Substitutions in a minibinder against a Bacteroidales deaminase-reductase domain protein

Target, a bacterial bifunctional deaminase-reductase C-terminal domain-containing protein: MAKVQMLALQSIDGYMIDNRPELSAVLSDEIAKLRTAATHLLNKDVSLTMLGDWADNEAANITYLIEADNQTAATTDGMFRMGLIDEIVLYTIPVILGRGKRLYQSPLPEISWKCTSTRICTDGTVQAVFRRSN

Starting binder, 81 residues: SLNSPLFRGDKHKPLRTEYYKKKKELDKEFEKEWDEIYEAAMKKGGIDEETLKKWKELQKKYRRRARRAREYFERLAEEQS

Predicted structure:
Amino acid sequence: MAKVQMLALQSIDGYMIDNRPELSAVLSDEIAKLRTAATHLLNKDVSLTMLGDWADNEAANITYLIEADNQTAATTDGMFRMGLIDEIVLYTIPVILGRGKRLYQSPLPEISWKCTSTRICTDGTVQAVFRRSN
Amino acid sequence: SLNSPLFRGDKHKPLRTEYYKKKKELDKEFEKEWDEIYEAAMKKGGIDEETLKKWKELQKKYRRRARRAREYFERLAEEQS
């Protein structure tokens, strides 16, 4: 069964940050590595039931990647509701925004995730990887 | 599957189009049923263990329906090959 991975950027206080070229060279390199490692890049127009069926029938080394941003937010909400996201690669940028949108905008059926790795990037950004607990 | 004639060439393009329409219908039906479960839960005072179980069963239902839809259209494409 393939892995469906979500890449997300957030502030210290948990507000979503859209990926922009001016953020940092370190983050740009991090994101490029995830895109290169992924087998398939998803966008906002993916059919959720098609993704679920295809991921269930793909080899375990296949990875689908969706990047959380303002354009994909409705799609990632639906992916969470359908239980399609297996892993979150979360980058916490060392800023406090005090307001904004959360990464998750609707009630979610999952109650726990397991942190499987964490590291500090050279620009002070914290990467954490979370896998869904079944 | 990459091996299925459903996803190859022009011969099966009408079947492939109907398959994609079916998948979009399933997406809409899932969202509607999900919302109905949420609304019922909020009328009862919020999300509880029963609500979470209903959502998990809904996910299983639509995984199964999506697989059956693909298999149906793949069989039709093979029969017309």

The site spans the target's helical stretches around T49 to D56 and R81 to M82, and a loop around P107 to P109. The binder meets it mainly with two helices. All structures and outcomes here are computed, with effects on binding estimated from modelled interfaces rather than measured. Each mutant is compared with the reference, the best design so far.

Q: Binder Q59, in helix 2, hydrogen-bonds to the backbone of target R81 and packs against target M82. What does Q59W do?

A: Predicted affinity decreases sharply. The model cannot place the binder reliably, so no new contacts can be read. Tryptophan is probably too bulky to take over the amide's hydrogen bond.

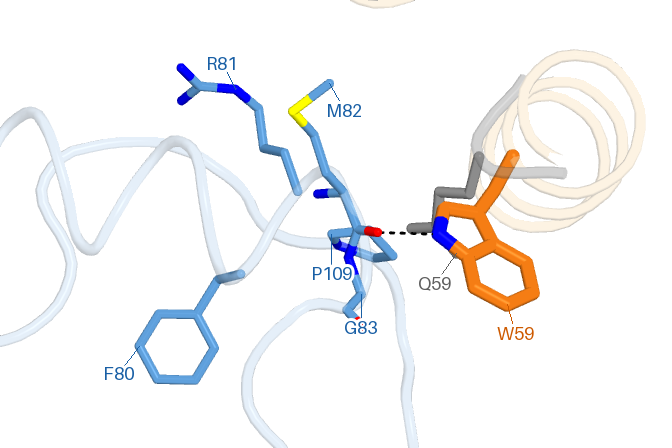
Q59W near target R81 and M82, with the old side chain gray, the new one orange and target residues blue. Throughout, dashed lines are the polar contacts of just the one model drawn; the discussion ignores those that don't recur across predictions.

Q: Binder R63, in helix 2, lies against target G52 and forms a salt bridge with target D56. How does R63E fare?

A: It is a far poorer predicted binder, with no trustworthy docking. Reversing the charge likely turns attraction to target D56 into repulsion.

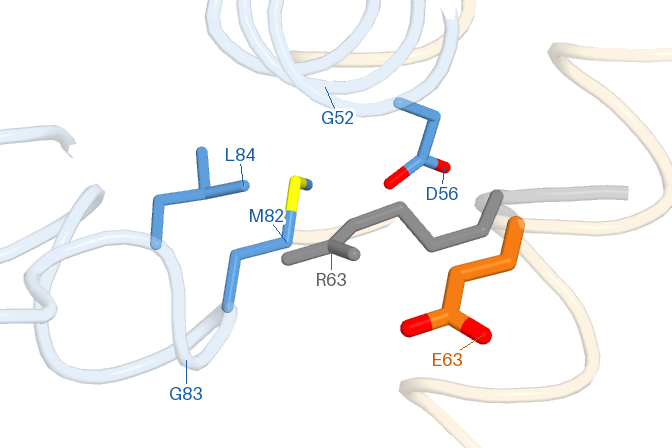
R63E with target G52, D56 and M82.

Q: Binder W55, in helix 2, rests on target P109. What happens with W55P?

A: The mutant underperforms in silico. The proline still touches target P109, but it offers less surface and lacks a backbone NH, which may disturb the helix.

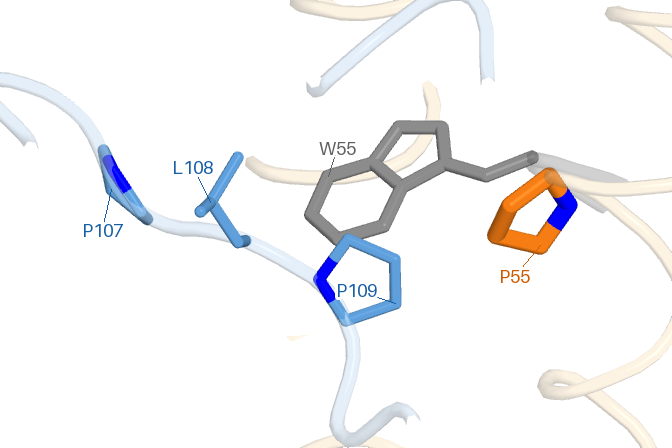
W55P beside target P107, L108 and P109.

Q: Binder S1, in the N-terminal loop, has no steady contact. In helix 2, L52 packs against target P109 and R67 grazes target D53. What do S1M, L52N and R67A do together?

A: They are predicted to boost binding, and all are kept in a new reference. Binder M1 packs against target W54, and its backbone hydrogen-bonds to target E58. Binder N52 hydrogen-bonds to the backbone of target E110, while A67 remains marginal. The added contacts may explain the gain, but no single substitution can be credited.

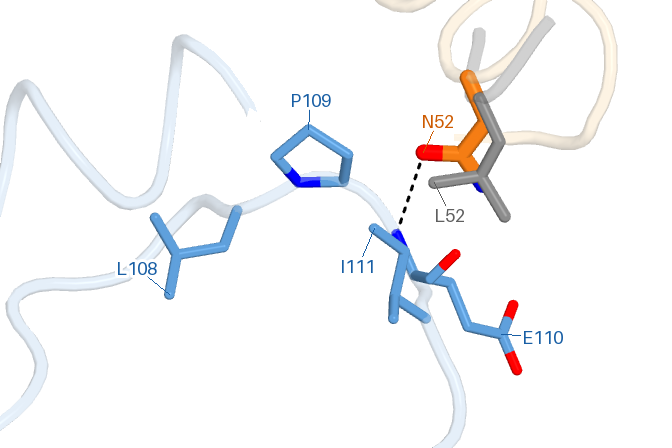
L52N near target P109 and E110.

Q: Binder L2, in the loop, touches target W54 and N57. R16 in helix 1 has no steady partner, and Y62 in helix 2 packs against target T49. What follows from L2K, R16G and Y62F?

A: Predicted affinity decreases. The binder shifts, K2 moves to target L41, and neither G16 nor F62 holds a contact. Binder Y19 loses a hydrogen bond to target W54. Weaker anchoring there or a glycine-loosened helix could be responsible, but the effects cannot be separated.

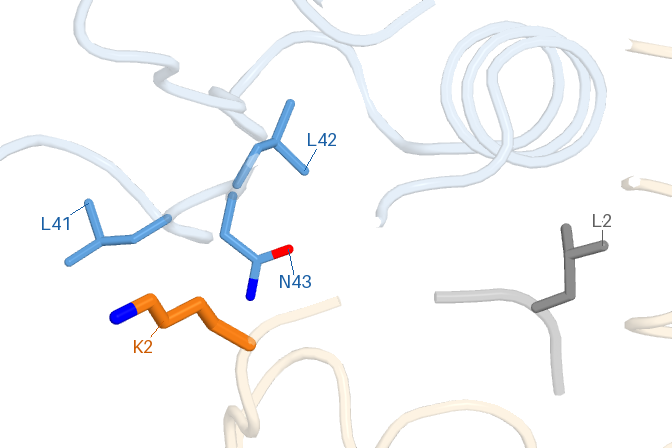
L2K near target L41, L42 and N43, with the reference superimposed on the mutant's pose.

Q: Binder D27, in helix 1, hydrogen-bonds to target S47 and T49 and to the backbone of target L48 and T49. How does D27H compare?

A: It is predicted to diminish binding greatly. Histidine packs against target T49 and M82 but makes none of those bonds. Binder Y19 and Y20 gain bonds to target D53, while L2, F7 and Y19 lose target W54. A compact carboxylate seems suited to accepting several hydrogen bonds at this helix start, which an imidazole cannot match.

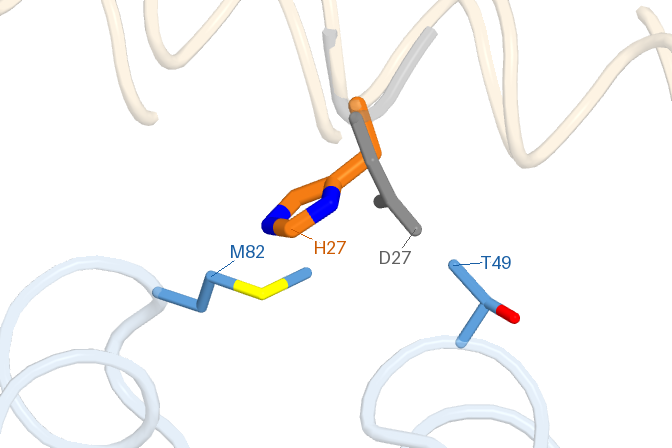
D27H with target T49 and M82, the reference overlaid on the mutant's pose.

Q: Binder E31, in helix 1, forms a salt bridge with target R81. What is the effect of E31D?

A: This is a poorer predicted binder. D31 hardly reaches target R81, although binder D35 picks up a salt bridge to it. The charge is unchanged, so the shorter reach probably matters.

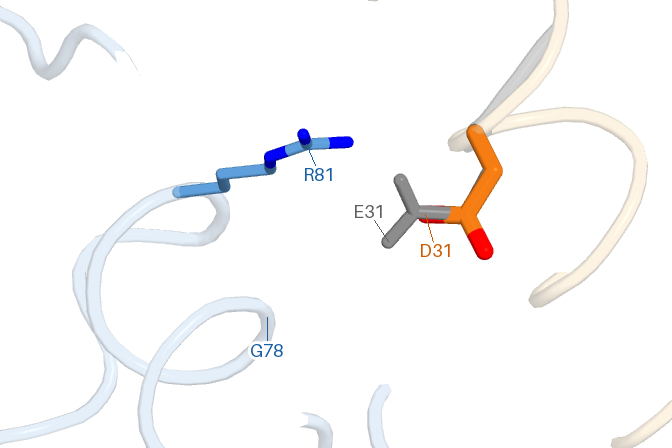
E31D with target G78 and R81.

Q: Binder Y62, in helix 2, leans on target T49. What does Y62V do?

A: It outperforms in silico and becomes the reference. Valine only brushes target T49 and M82, but binder W34 gains packing against target L108 and P109. Binder Y19 switches its hydrogen bond from target W54 to D53, while F7 and L26 lose contact. The smaller side chain may let the helices settle differently, though these mixed changes leave the cause uncertain.

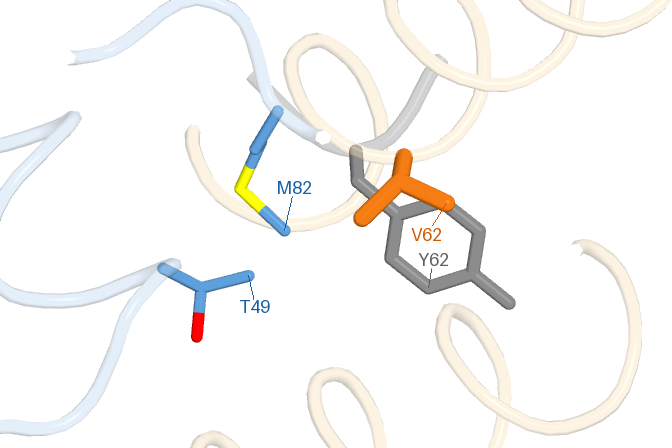
Y62V beside target T49 and M82.

Q: Binder W55 still rests on target P109. How does W55F fare?

A: Predicted affinity decreases. Phenylalanine keeps that contact, but binder W34 loses target L108, and binder N52 loses its bond to target E110. In this background, the larger ring may help position its neighbors.

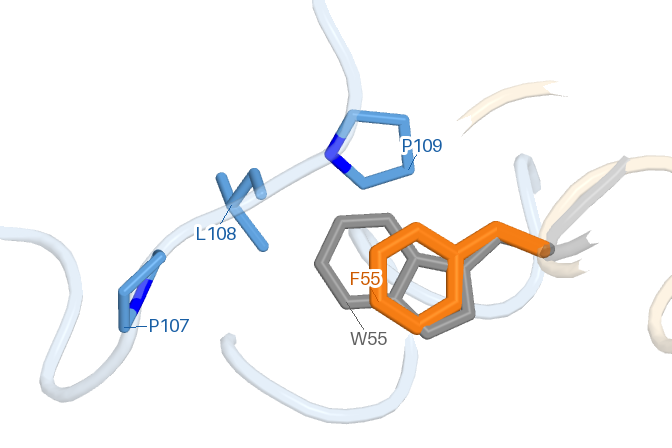
W55F with target P107, L108 and P109.

Q: Binder A66, in helix 2, sits against target T49. What happens with A66R?

A: The mutant underperforms badly in silico, and no dependable binding pose emerges. Although the acidic target D53 is nearby, there is probably too little room for arginine.

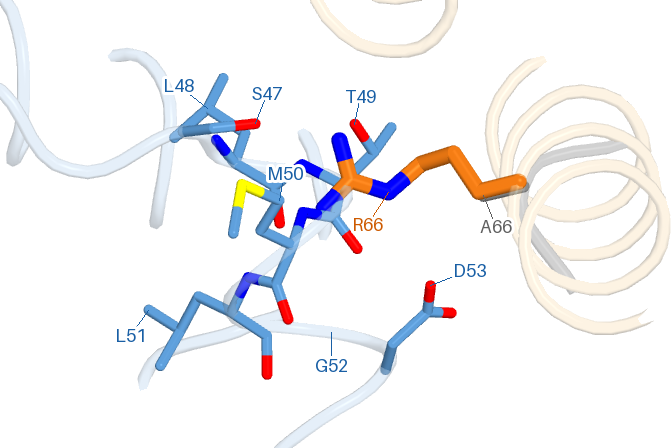
A66R near target T49, G52 and D53, with the mutant superimposed on the reference pose.

Q: In the present reference, loop residue M1 of the binder only skims target H40, E58 and Y64. What does M1W do?

A: Predicted affinity is about the same, so M1 stays. Tryptophan packs against target W54 and makes a backbone hydrogen bond to target E58, and binder Y19 gains target M50. Contacts from a potentially mobile chain end may be worth little.

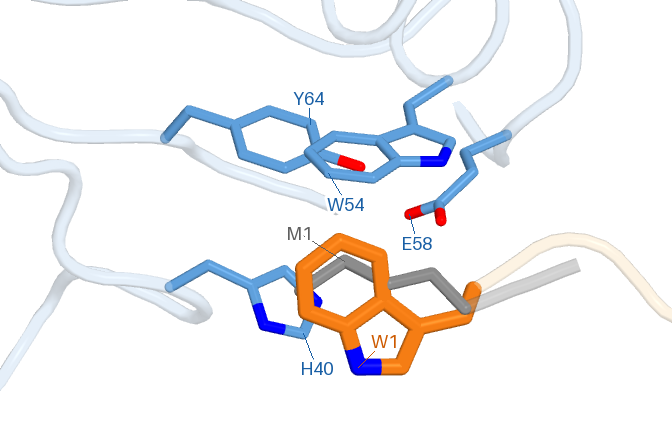
M1W with target H40, W54, E58 and Y64.

Q: Binder K23, in helix 1, packs against target T49 and M50, hydrogen-bonds through its backbone to T49, and forms a salt bridge with target D53. How does K23M compare?

A: It is a better predicted binder and becomes the reference. Methionine keeps the packing but neither polar interaction. Binder F7 regains target W54, and binder Y19 packs against target M50 and moves its hydrogen bond from target D53 back to W54. Binder D27 and R63 lose some packing. A nonpolar side chain plausibly suits this patch, where burying a charge may cost more than the salt bridge returns.

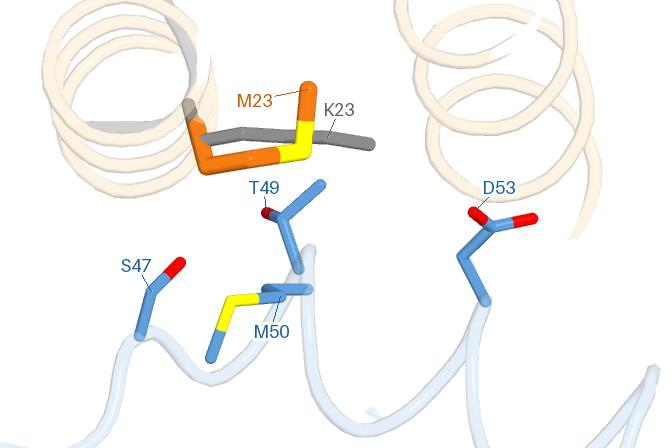
K23M with target T49, M50 and D53.

Q: Binder L2 touches target W54 and N57, W55 rests on target P109, and A67 grazes target D53. What do L2P, W55F and A67R do together?

A: Predicted binding is essentially unchanged, and none is kept. Binder P2 retains target W54, F55 retains target P109, and R67 stays peripheral. Binder N52 loses its hydrogen bond, while W34, D35 and V62 gain contacts with target P107, R81 and M82, respectively. These changes may offset one another.

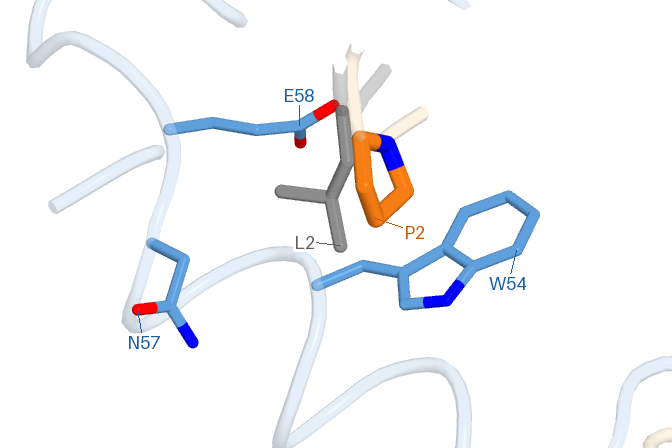
L2P near target W54, N57 and E58.

Q: Binder W34, in helix 1, packs against target R81, L108 and P109. What is the effect of W34K?

A: Predicted affinity decreases steeply. Lysine retains only target R81, bringing two positive charges together. Binder F30 loses target R81 and M82, and N52 loses its bond, although binder I47, L58 and V62 gain packing. Repulsion and the missing aromatic surface are the likely causes.

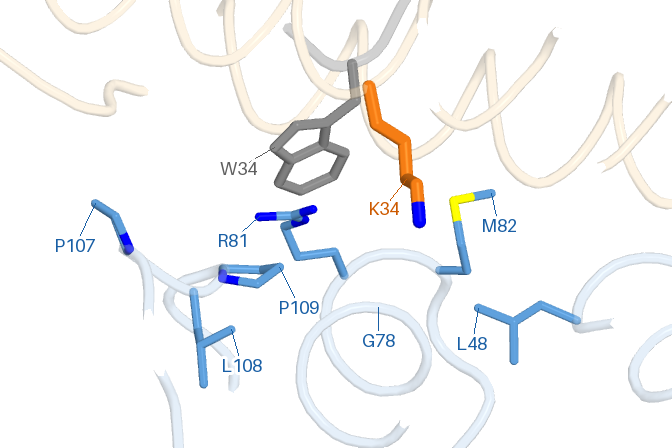
W34K among target R81, M82, L108 and P109.

Q: Binder W55 packs against target P109 in the reference that now includes K23M. What does W55F alone do here?

A: It performs about equally in silico and is not adopted. Phenylalanine keeps target P109, and binder N52 again loses its bond. This time, binder W34 gains target P107, D35 pairs with target R81, and V62 touches target M82. These may compensate, suggesting that the cost of the smaller ring depends on the background.

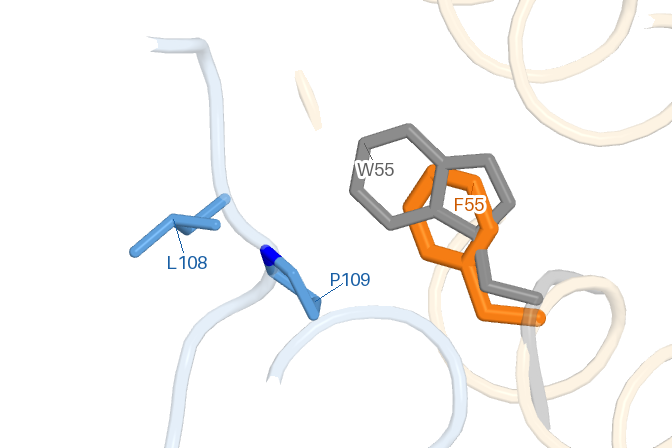
W55F beside target L108 and P109.

Q: Binder A67, in helix 2, has only a glancing contact with target D53. How does A67R alone fare?

A: Predicted affinity holds level, and A67 stays. Arginine also scarcely reaches target D53, while binder R63 gains a hydrogen bond to the backbone of target M82. The position seems peripheral, hinting that the earlier gain owed more to S1M or L52N than to R67A.

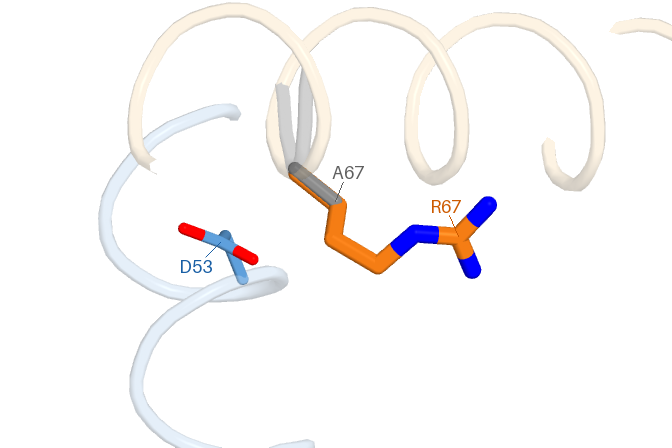
A67R near target D53.

The best design carries S1M, K23M, L52N, Y62V and R67A. It is a far better predicted binder than the start, and its interface is modelled with confidence.

Final binder: MLNSPLFRGDKHKPLRTEYYKKMKELDKEFEKEWDEIYEAAMKKGGIDEETNKKWKELQKKVRRRAARAREYFERLAEEQS

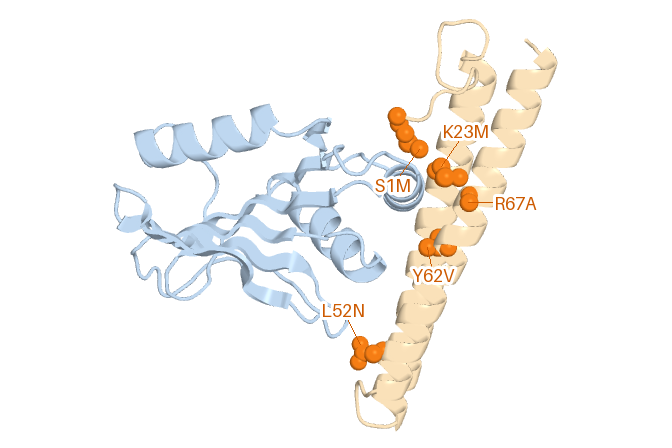
The final complex, with the target pale blue, the binder pale orange and side chains that differ from the start as orange spheres.

The predictions favor a binder with well-placed polar anchors. These are aspartate at 27 for target S47 to T49, glutamate at 31 to reach target R81, glutamine at 59 for that residue's backbone, and arginine at 63 for target D56. Binder N52 adds a bond to target E110, though its benefit is never isolated.

Around these anchors, the predictions favor tryptophan at binder 34 against target R81, L108 and P109, and an aromatic at 55, most reliably tryptophan. Methionine at 23 suits target T49 and M50, as do the small valine at 62 and alanine at 66 on the neighboring surface. Binder positions 1 and 67 tolerate the alternatives tried.

The models argue against bulk at binder 59 or 66, proline at 55, histidine at 27, a shorter acid at 31, and charges that match their target neighbors at 34 or 63.